# Designing a minibinder for an ASCH domain-containing protein

The target is an ASCH domain-containing protein from Cyanophyceae.

Target sequence: MRIISLHQPWALLVAMNLKRFETRSWATPYRGKLAIHAAKRSVDSDGFLLIRKAFELDGRDFQQEQGWVEGLQFGCILAIADLTDCLLMESHPKIGAYYVEQNITLHAQGKPNAIIIETASDLERAVGDWRPGRYAWKLENIRPIANPIYYRGRQGLTIIREPMVVQQIEEQLALTDRIEQQLQAIKEAV

Starting binder, 65 residues: MEKITFEEAKELIRRLGEAPANVIFQPIGPNDFVVTIFMQGKEYQASGLTKEQYEELLRMAKAAQ

Modelled complex:
């Protein structure tokens, strides 16, 4: 399992599914499970303002949100994601915005090409660095870890080599699945 | 630029294999979804889409042959 380190609050925003693209100056061919690690650096007032802005851009009332304080942990693994794509950032001449490009070719036997482009949302632009020539790492199926796992962060995309850390991650994900099943059963009984 | 409905956008997307086209999917915010279609020298835009309508158009565009 591979791991990447983010400063807070960006690690929290990924864990809460408010940041679905990690923006980097470099690409990776890696696809698969990615542990989201929060670096040790604390959050300043600008970081707290960014948390509020992210909730508001997602259409949520920040004053009614709970649980983000508990997720503001440092030096630990917070969540597991699926890294499903790595997309080159470009600007479009007509819309003038930085965007995630998905180039879908419809070629079969000389049929015309269609080019399909998906752009970054206002939220993604607020919580990432969207400039041409950078890369958007697409994160899907975000699974927060109920009990953070303390782990020393490293620069770049690295491998978790400790079998016990991988086992702890798997145990936390199984616990999360049981909690979600219990909550769903309660909602259906009401 | 011609403003179009969700149903008109679906019809244009069904035709993606017939001529060169560019389709731009803009998930601006939780209640602000826009799809712009450039086809045969014309620009069409569907705005005010629900998330469900937007995702259906995107799925259709990705599935087109």
């Amino acid at each position: 399992m591979r791991i990447i380190s983010l400063h807070q609050p960006w690690a929290l925003l990924v864990a809460m599914n408010l940041k679905r693209f990690e923006t980097r100056s470099w690409a990776t061919p890696y696809r698969g499970k990615l542990a989201i690690h929060a670096a040790k650096r604390s959050v300043d007032s600008d970081g707290f303002l960014l948390i509020r802005k992210a909730f508001e851009l997602d259409g949520r009332d920040f004053q009614q949100e709970q649980g983000w304080v508990e997720g503001l942990q440092f030096g630990c693994i917070l969540a597991i994601a699926d890294l499903t794509d790595c997309l080159l950032m470009e600007s479009h001449p007509k819309i003038g915005a930085y965007y995630v490009e998905q180039n879908i070719t419809l070629h079969a036997q000389g049929k015309p090409n269609a080019i399909i482009i998906e752009t970054a949302s206002d939220l993604e632009r607020a919580v990432g660095d969207w400039r041409p020539g950078r890369y958007a790492w697409k994160l899907e199926n975000i699974r927060p870890i109920a009990n953070p796992i303390y782990y020393r962060g490293r620069q770049g995309l690295t491998i978790i080599r400790e079998p016990m850390v991988v086992q702890q991650i798997e145990e936390q994900l199984a616990l999360t699945d049981r909690i979600e099943q219990q909550l769903q059963a309660i909602k259906e009984a009401v | 630029m011609e403003k179009i409905t969700f149903e008109e956008a679906k019809e244009l997307i069904r035709r993606l294999g017939e001529a060169p086209a560019n389709v731009i999917f803009q998930p601006i915010g939780p209640n602000d979804f826009v799809v712009t279609i450039f086809m045969q020298g014309k620009e069409y835009q569907a705005s005010g889409l629900t998330k469900e309508q937007y995702e259906e158009l995107l799925r259709m565009a990705k599935a087109a042959q």

All structures and binding outcomes here are computed, not measured.

1. Is the binder predicted to hold the target more tightly with asparagine 22 to serine, phenylalanine 25 to threonine, glutamine 26 to methionine and isoleucine 28 to lysine? No; modelled binding is far weaker. Thr25 keeps the backbone hydrogen bonds that pair the binder's first strand with target Ile117 and Thr119, but loses the ring's packing against target Ile116 and Glu118. Binder hydrogen bonds from residue 28 to target Asp122 and from Tyr54 to target Glu118 also disappear. Any of these losses may matter, and the starting design remains the incumbent, the best so far.

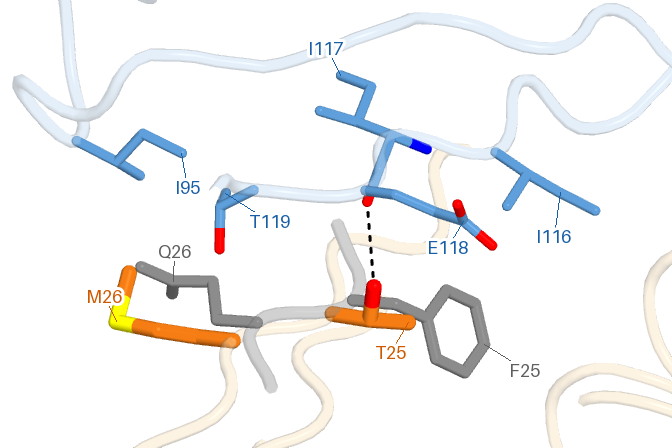
Phenylalanine 25 to threonine and glutamine 26 to methionine, with old side chains gray, new ones orange, and target Ile95 and Ile116 through Thr119 blue. The close-ups each come from a single predicted structure, whose polar contacts are dashed; some don't hold up in repeat predictions, and the text doesn't count them.

2. What is the predicted outcome of alanine 19 to serine with asparagine 22 to isoleucine? An improvement, and both replacements carry forward. Ser19, in a loop, only grazes target Pro112, while Ile22 brushes target Ile117 as well as Ile115. Isoleucine suits a strand and these nonpolar neighbours, but such light contacts do not clearly explain the gain.

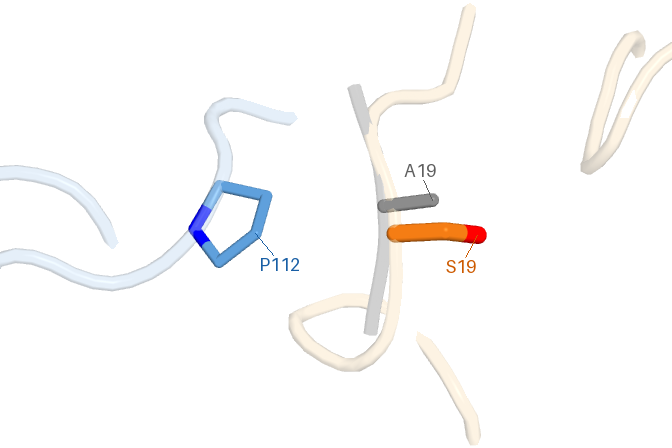
Alanine 19 to serine beside target Pro112.

3. Is the variant with leucine 58 to lysine and alanine 64 to lysine expected to bind better, worse or the same? Better, and it becomes the incumbent. Both positions lie in the binder's second helix. Leu58 hardly reached target Glu118, whereas Lys58 rests against it and forms a salt bridge. Lys64 adds packing on target Ile104, since lysine offers a long hydrocarbon stem as well as a charge. Either contact could account for the gain.

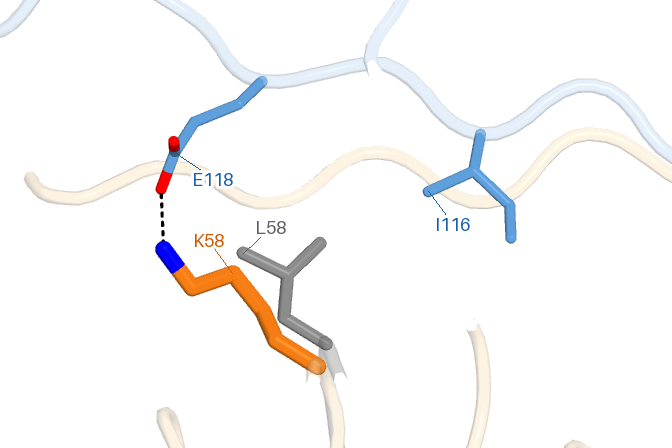
Leucine 58 to lysine near target Ile116 and Glu118.

4. Does the binder gain or lose predicted affinity with isoleucine 28 to valine and alanine 61 to tryptophan? Neither, so the incumbent stays. Trp61 keeps alanine's contact with target Ile116 and reaches target Glu101, while Val28 loses a faint touch on target Asp122. Binder Ile24 and Pro27 lose packing, which may offset what the large ring adds.

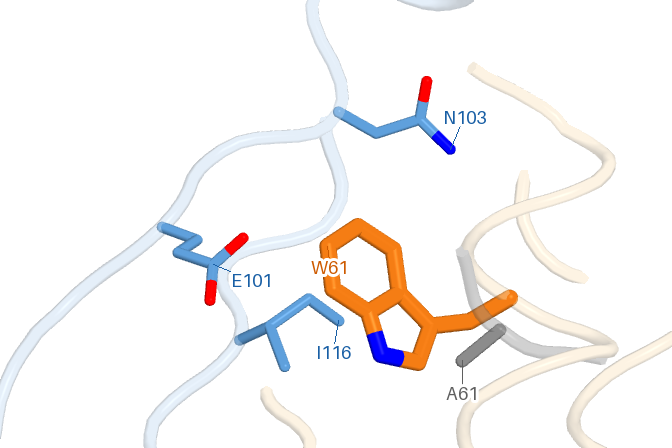
Alanine 61 to tryptophan among target Glu101, Asn103 and Ile116.

5. Do proline 20 to valine, isoleucine 22 to valine, phenylalanine 25 to asparagine and proline 27 to valine tighten modelled binding? No; it is much weaker, and the trial is discarded. The small, polar Asn25 preserves strand pairing but no longer covers target Ile116. The valines at 20 and 27 also give up the prolines' packing on target Pro112 and Glu118, so the blame cannot be placed on one replacement.

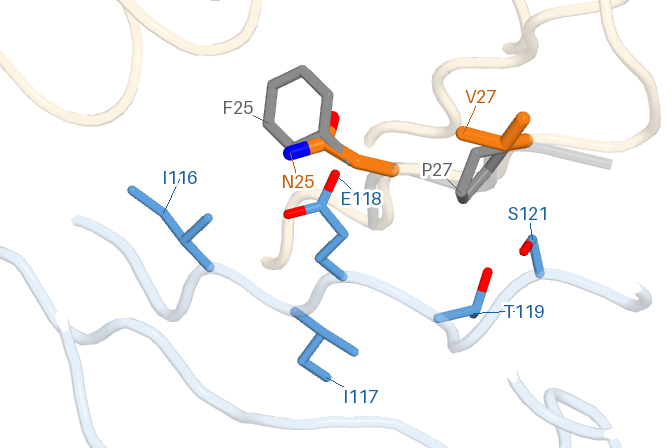
Phenylalanine 25 to asparagine and proline 27 to valine along target Ile116 through Thr119 and Ser121.

6. What do the predictions make of isoleucine 24 to lysine with isoleucine 28 to lysine? A reduction in binding, so neither is kept. Ile24 sat against target Ile95 and Ile117; Lys24 leaves Ile95 and lies against Ile117 and Thr119. A charged side chain plausibly suits this nonpolar patch less well, although Lys28, which makes no lasting contact, may contribute.

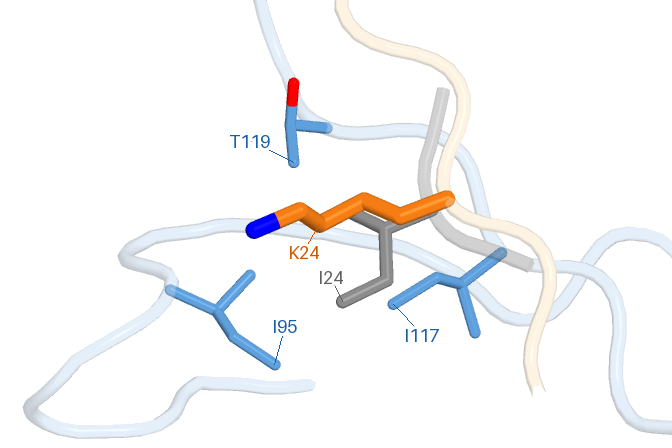
Isoleucine 24 to lysine near target Ile95, Ile117 and Thr119.

7. With leucine 16 to phenylalanine and glutamine 65 to threonine, is computed binding better, worse or the same? About the same, and the incumbent stands. Phe16 leans on target Ala114 just as leucine did, and the binder's terminal residue exchanges target Gln102 for Thr105. Both loop positions appear to have some latitude.

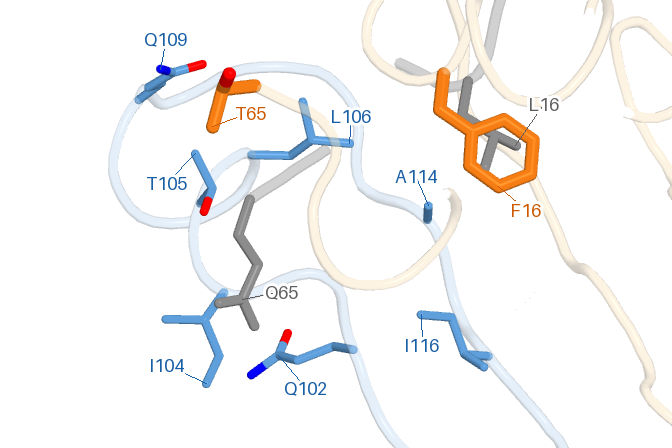
Leucine 16 to phenylalanine and glutamine 65 to threonine, with target residues including Gln102, Thr105 and Ala114.

8. Is affinity expected to rise or fall with alanine 21 to leucine, phenylalanine 25 to tyrosine, glutamine 26 to glutamate and isoleucine 28 to valine? It is predicted to fall sharply, and none is retained. Leu21 keeps its backbone bonds to target Asn113 and Ile115, Tyr25 keeps phenylalanine's contacts, and Glu26 settles against target Thr119. Binder Leu16, Pro27 and Lys62 each lose a contact, but the size of the drop is not well explained.

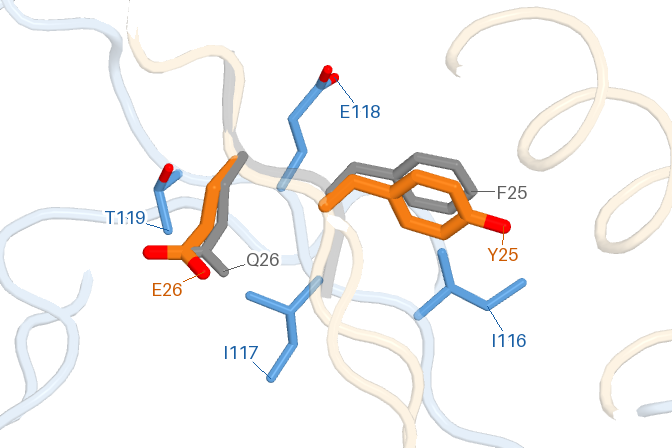
Phenylalanine 25 to tyrosine and glutamine 26 to glutamate beside target Ile116 through Thr119.

9. Does the variant with proline 20 to phenylalanine and glutamine 26 to serine bind more tightly in the model? No, predicted binding is essentially unchanged, as is the incumbent. Phe20 trades proline's contact with target Pro112 for packing on Asn113 and Ile115, apparently an even exchange. Ser26, like glutamine, only skims target Thr119.

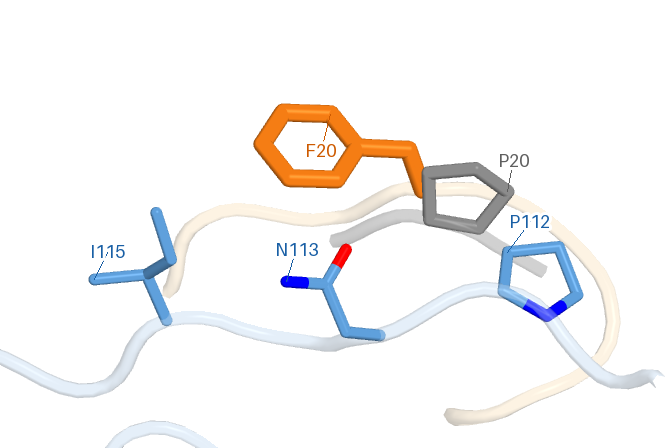
Proline 20 to phenylalanine near target Pro112, Asn113 and Ile115.

10. What is the computed effect of proline 20 to aspartate with isoleucine 22 to glutamine? No meaningful shift, so neither is adopted. Asp20 leaves target Pro112 and hydrogen-bonds to the backbone of target Asn113. Gln22 bonds to target His92 and lies against Ile117. Polar side chains seem acceptable here, but their hydrogen bonds bring no net benefit, perhaps because water makes equally good ones.

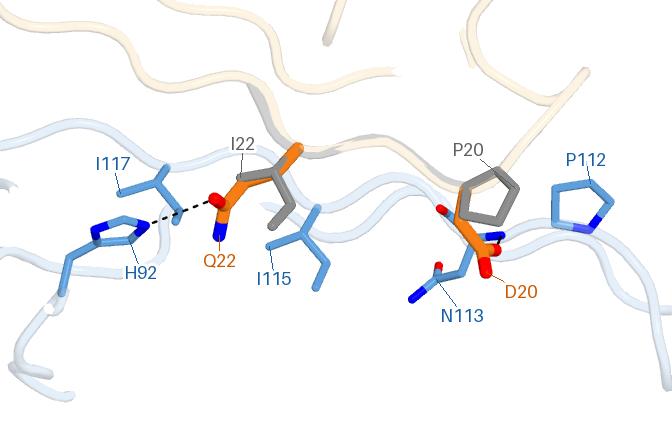
Proline 20 to aspartate and isoleucine 22 to glutamine, with target residues including His92, Asn113 and Ile117.

11. Do isoleucine 22 to valine, phenylalanine 25 to isoleucine, valine 34 to isoleucine and glutamine 65 to leucine leave predicted binding better, worse or the same? Far worse, and the incumbent stays. Ile25 is hydrophobic, yet it loses the ring's contact with target Ile116. Leu65 moves from target Gln102 onto Ile116, evidently without rescuing the design. Val22 makes only light contact, and Ile34, on the binder's second strand, makes no stable one.

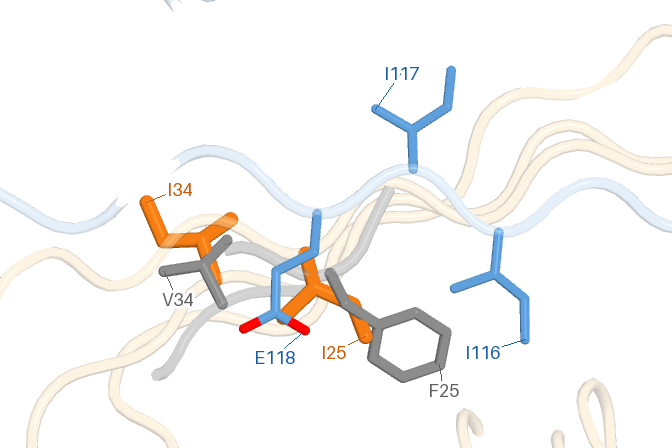
Phenylalanine 25 to isoleucine and valine 34 to isoleucine, with target Ile116, Ile117 and Glu118.

12. Do alanine 61 to isoleucine and glutamine 65 to alanine raise or lower modelled affinity? Neither, and they are set aside. Ile61 adds target Ile104 to its contact with Ile116, while binder residues 62 and 65 largely let go of target Gln102. As with tryptophan, extra bulk at 61 comes with losses elsewhere.

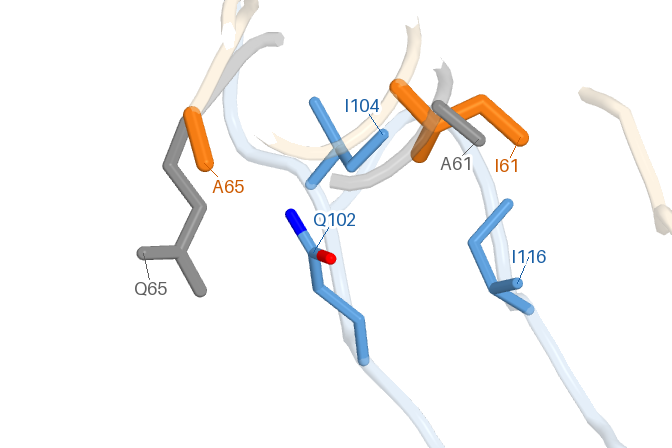
Alanine 61 to isoleucine and glutamine 65 to alanine near target Gln102, Ile104 and Ile116.

13. Is tighter binding predicted for isoleucine 24 to threonine, phenylalanine 25 to leucine, proline 30 to asparagine and phenylalanine 33 to tyrosine? No; it is predicted to be far weaker, and the incumbent holds. The smaller, more polar Thr24 scarcely reaches target Ile95 and Ile117, a plausible cost. Leu25 retains phenylalanine's partners, though perhaps not its fit. Asn30 swaps packing on target Asp58 for a bond to the backbone of target Gly59, and Tyr33 stays clear of the interface.

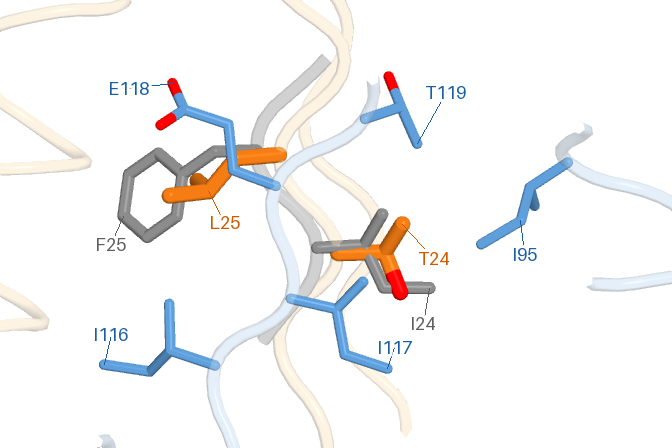
Isoleucine 24 to threonine and phenylalanine 25 to leucine beside target Ile95 and Ile116 through Thr119.

14. What is the expected outcome of leucine 16 to isoleucine with isoleucine 24 to phenylalanine? A large reduction in predicted binding, so both are dropped. Ile16 adds target Asn113 to Ala114, and Phe24 adds target His92 to Ile95 and Ile117, while binder Lys62 loses its hold on target Gln102. The added contacts do not explain the fall; position 24 may need isoleucine's shape as well as its hydrophobicity.

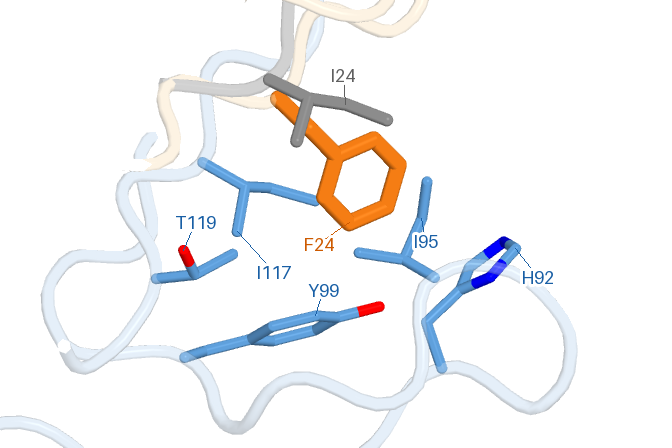
Isoleucine 24 to phenylalanine, with target residues including His92, Ile95 and Ile117.

15. Is the variant with proline 20 to phenylalanine, valine 23 to alanine, lysine 58 to histidine and glutamine 65 to asparagine predicted to be better, worse or the same? Better, and it becomes the incumbent. His58 exchanges the salt bridge to target Glu118 for a hydrogen bond and packing with target Glu101. Ala23 keeps its backbone bonds to target Ile115 and Ile117, Asn65 stays on target Gln102, and binder Ile28 regains its backbone bond to target Asp122. Phe20 repeats the contacts seen in trial 9, which brought no gain, but no single replacement can be credited.

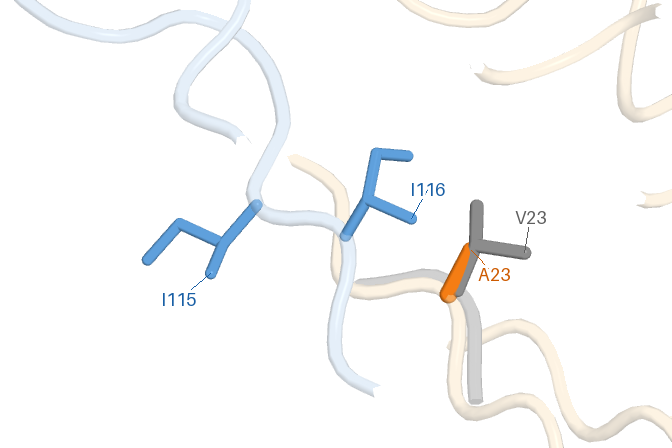
Valine 23 to alanine beside target Ile115 and Ile116.

This design is the best overall, with a confidently modelled interface and predicted binding far better than at the start. It carries Ser19, Phe20, Ile22, Ala23, His58, Lys64 and Asn65.

Final sequence: MEKITFEEAKELIRRLGESFAIAIFQPIGPNDFVVTIFMQGKEYQASGLTKEQYEELHRMAKAKN

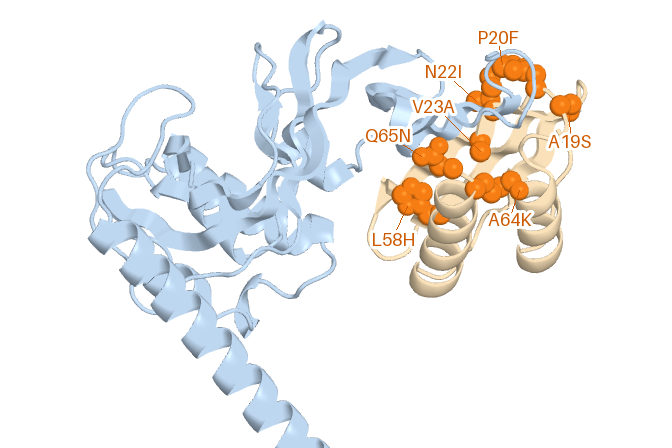
The final complex, with the target pale blue, the binder pale orange and side chains that differ from the start as orange spheres.

The predictions favor a binder that pairs a strand with the target's, using the backbones of binder residues 21, 23 and 25 against target Asn113, Ile115, Ile117 and Thr119. Pairing alone seems insufficient, since it survives in much weaker designs. The favored side chains are isoleucine at 24, against target Ile95 and Ile117, and phenylalanine at 25, against target Ile116 and Glu118. Every trial that replaced either fared worse, even with hydrophobic substitutes, though always alongside other replacements.

On the binder's second helix, the predictions favor histidine or lysine at 58 to meet target Glu101 or Glu118, and a long side chain such as lysine at 64 to reach target Ile104. Binder Tyr54 and Lys62 supply further polar contacts to the same glutamates. Positions 20, 22 and 65 tolerate varied chemistry, and extra bulk at 61 shows no predicted benefit. The main thing to avoid is disturbing Ile24 and Phe25.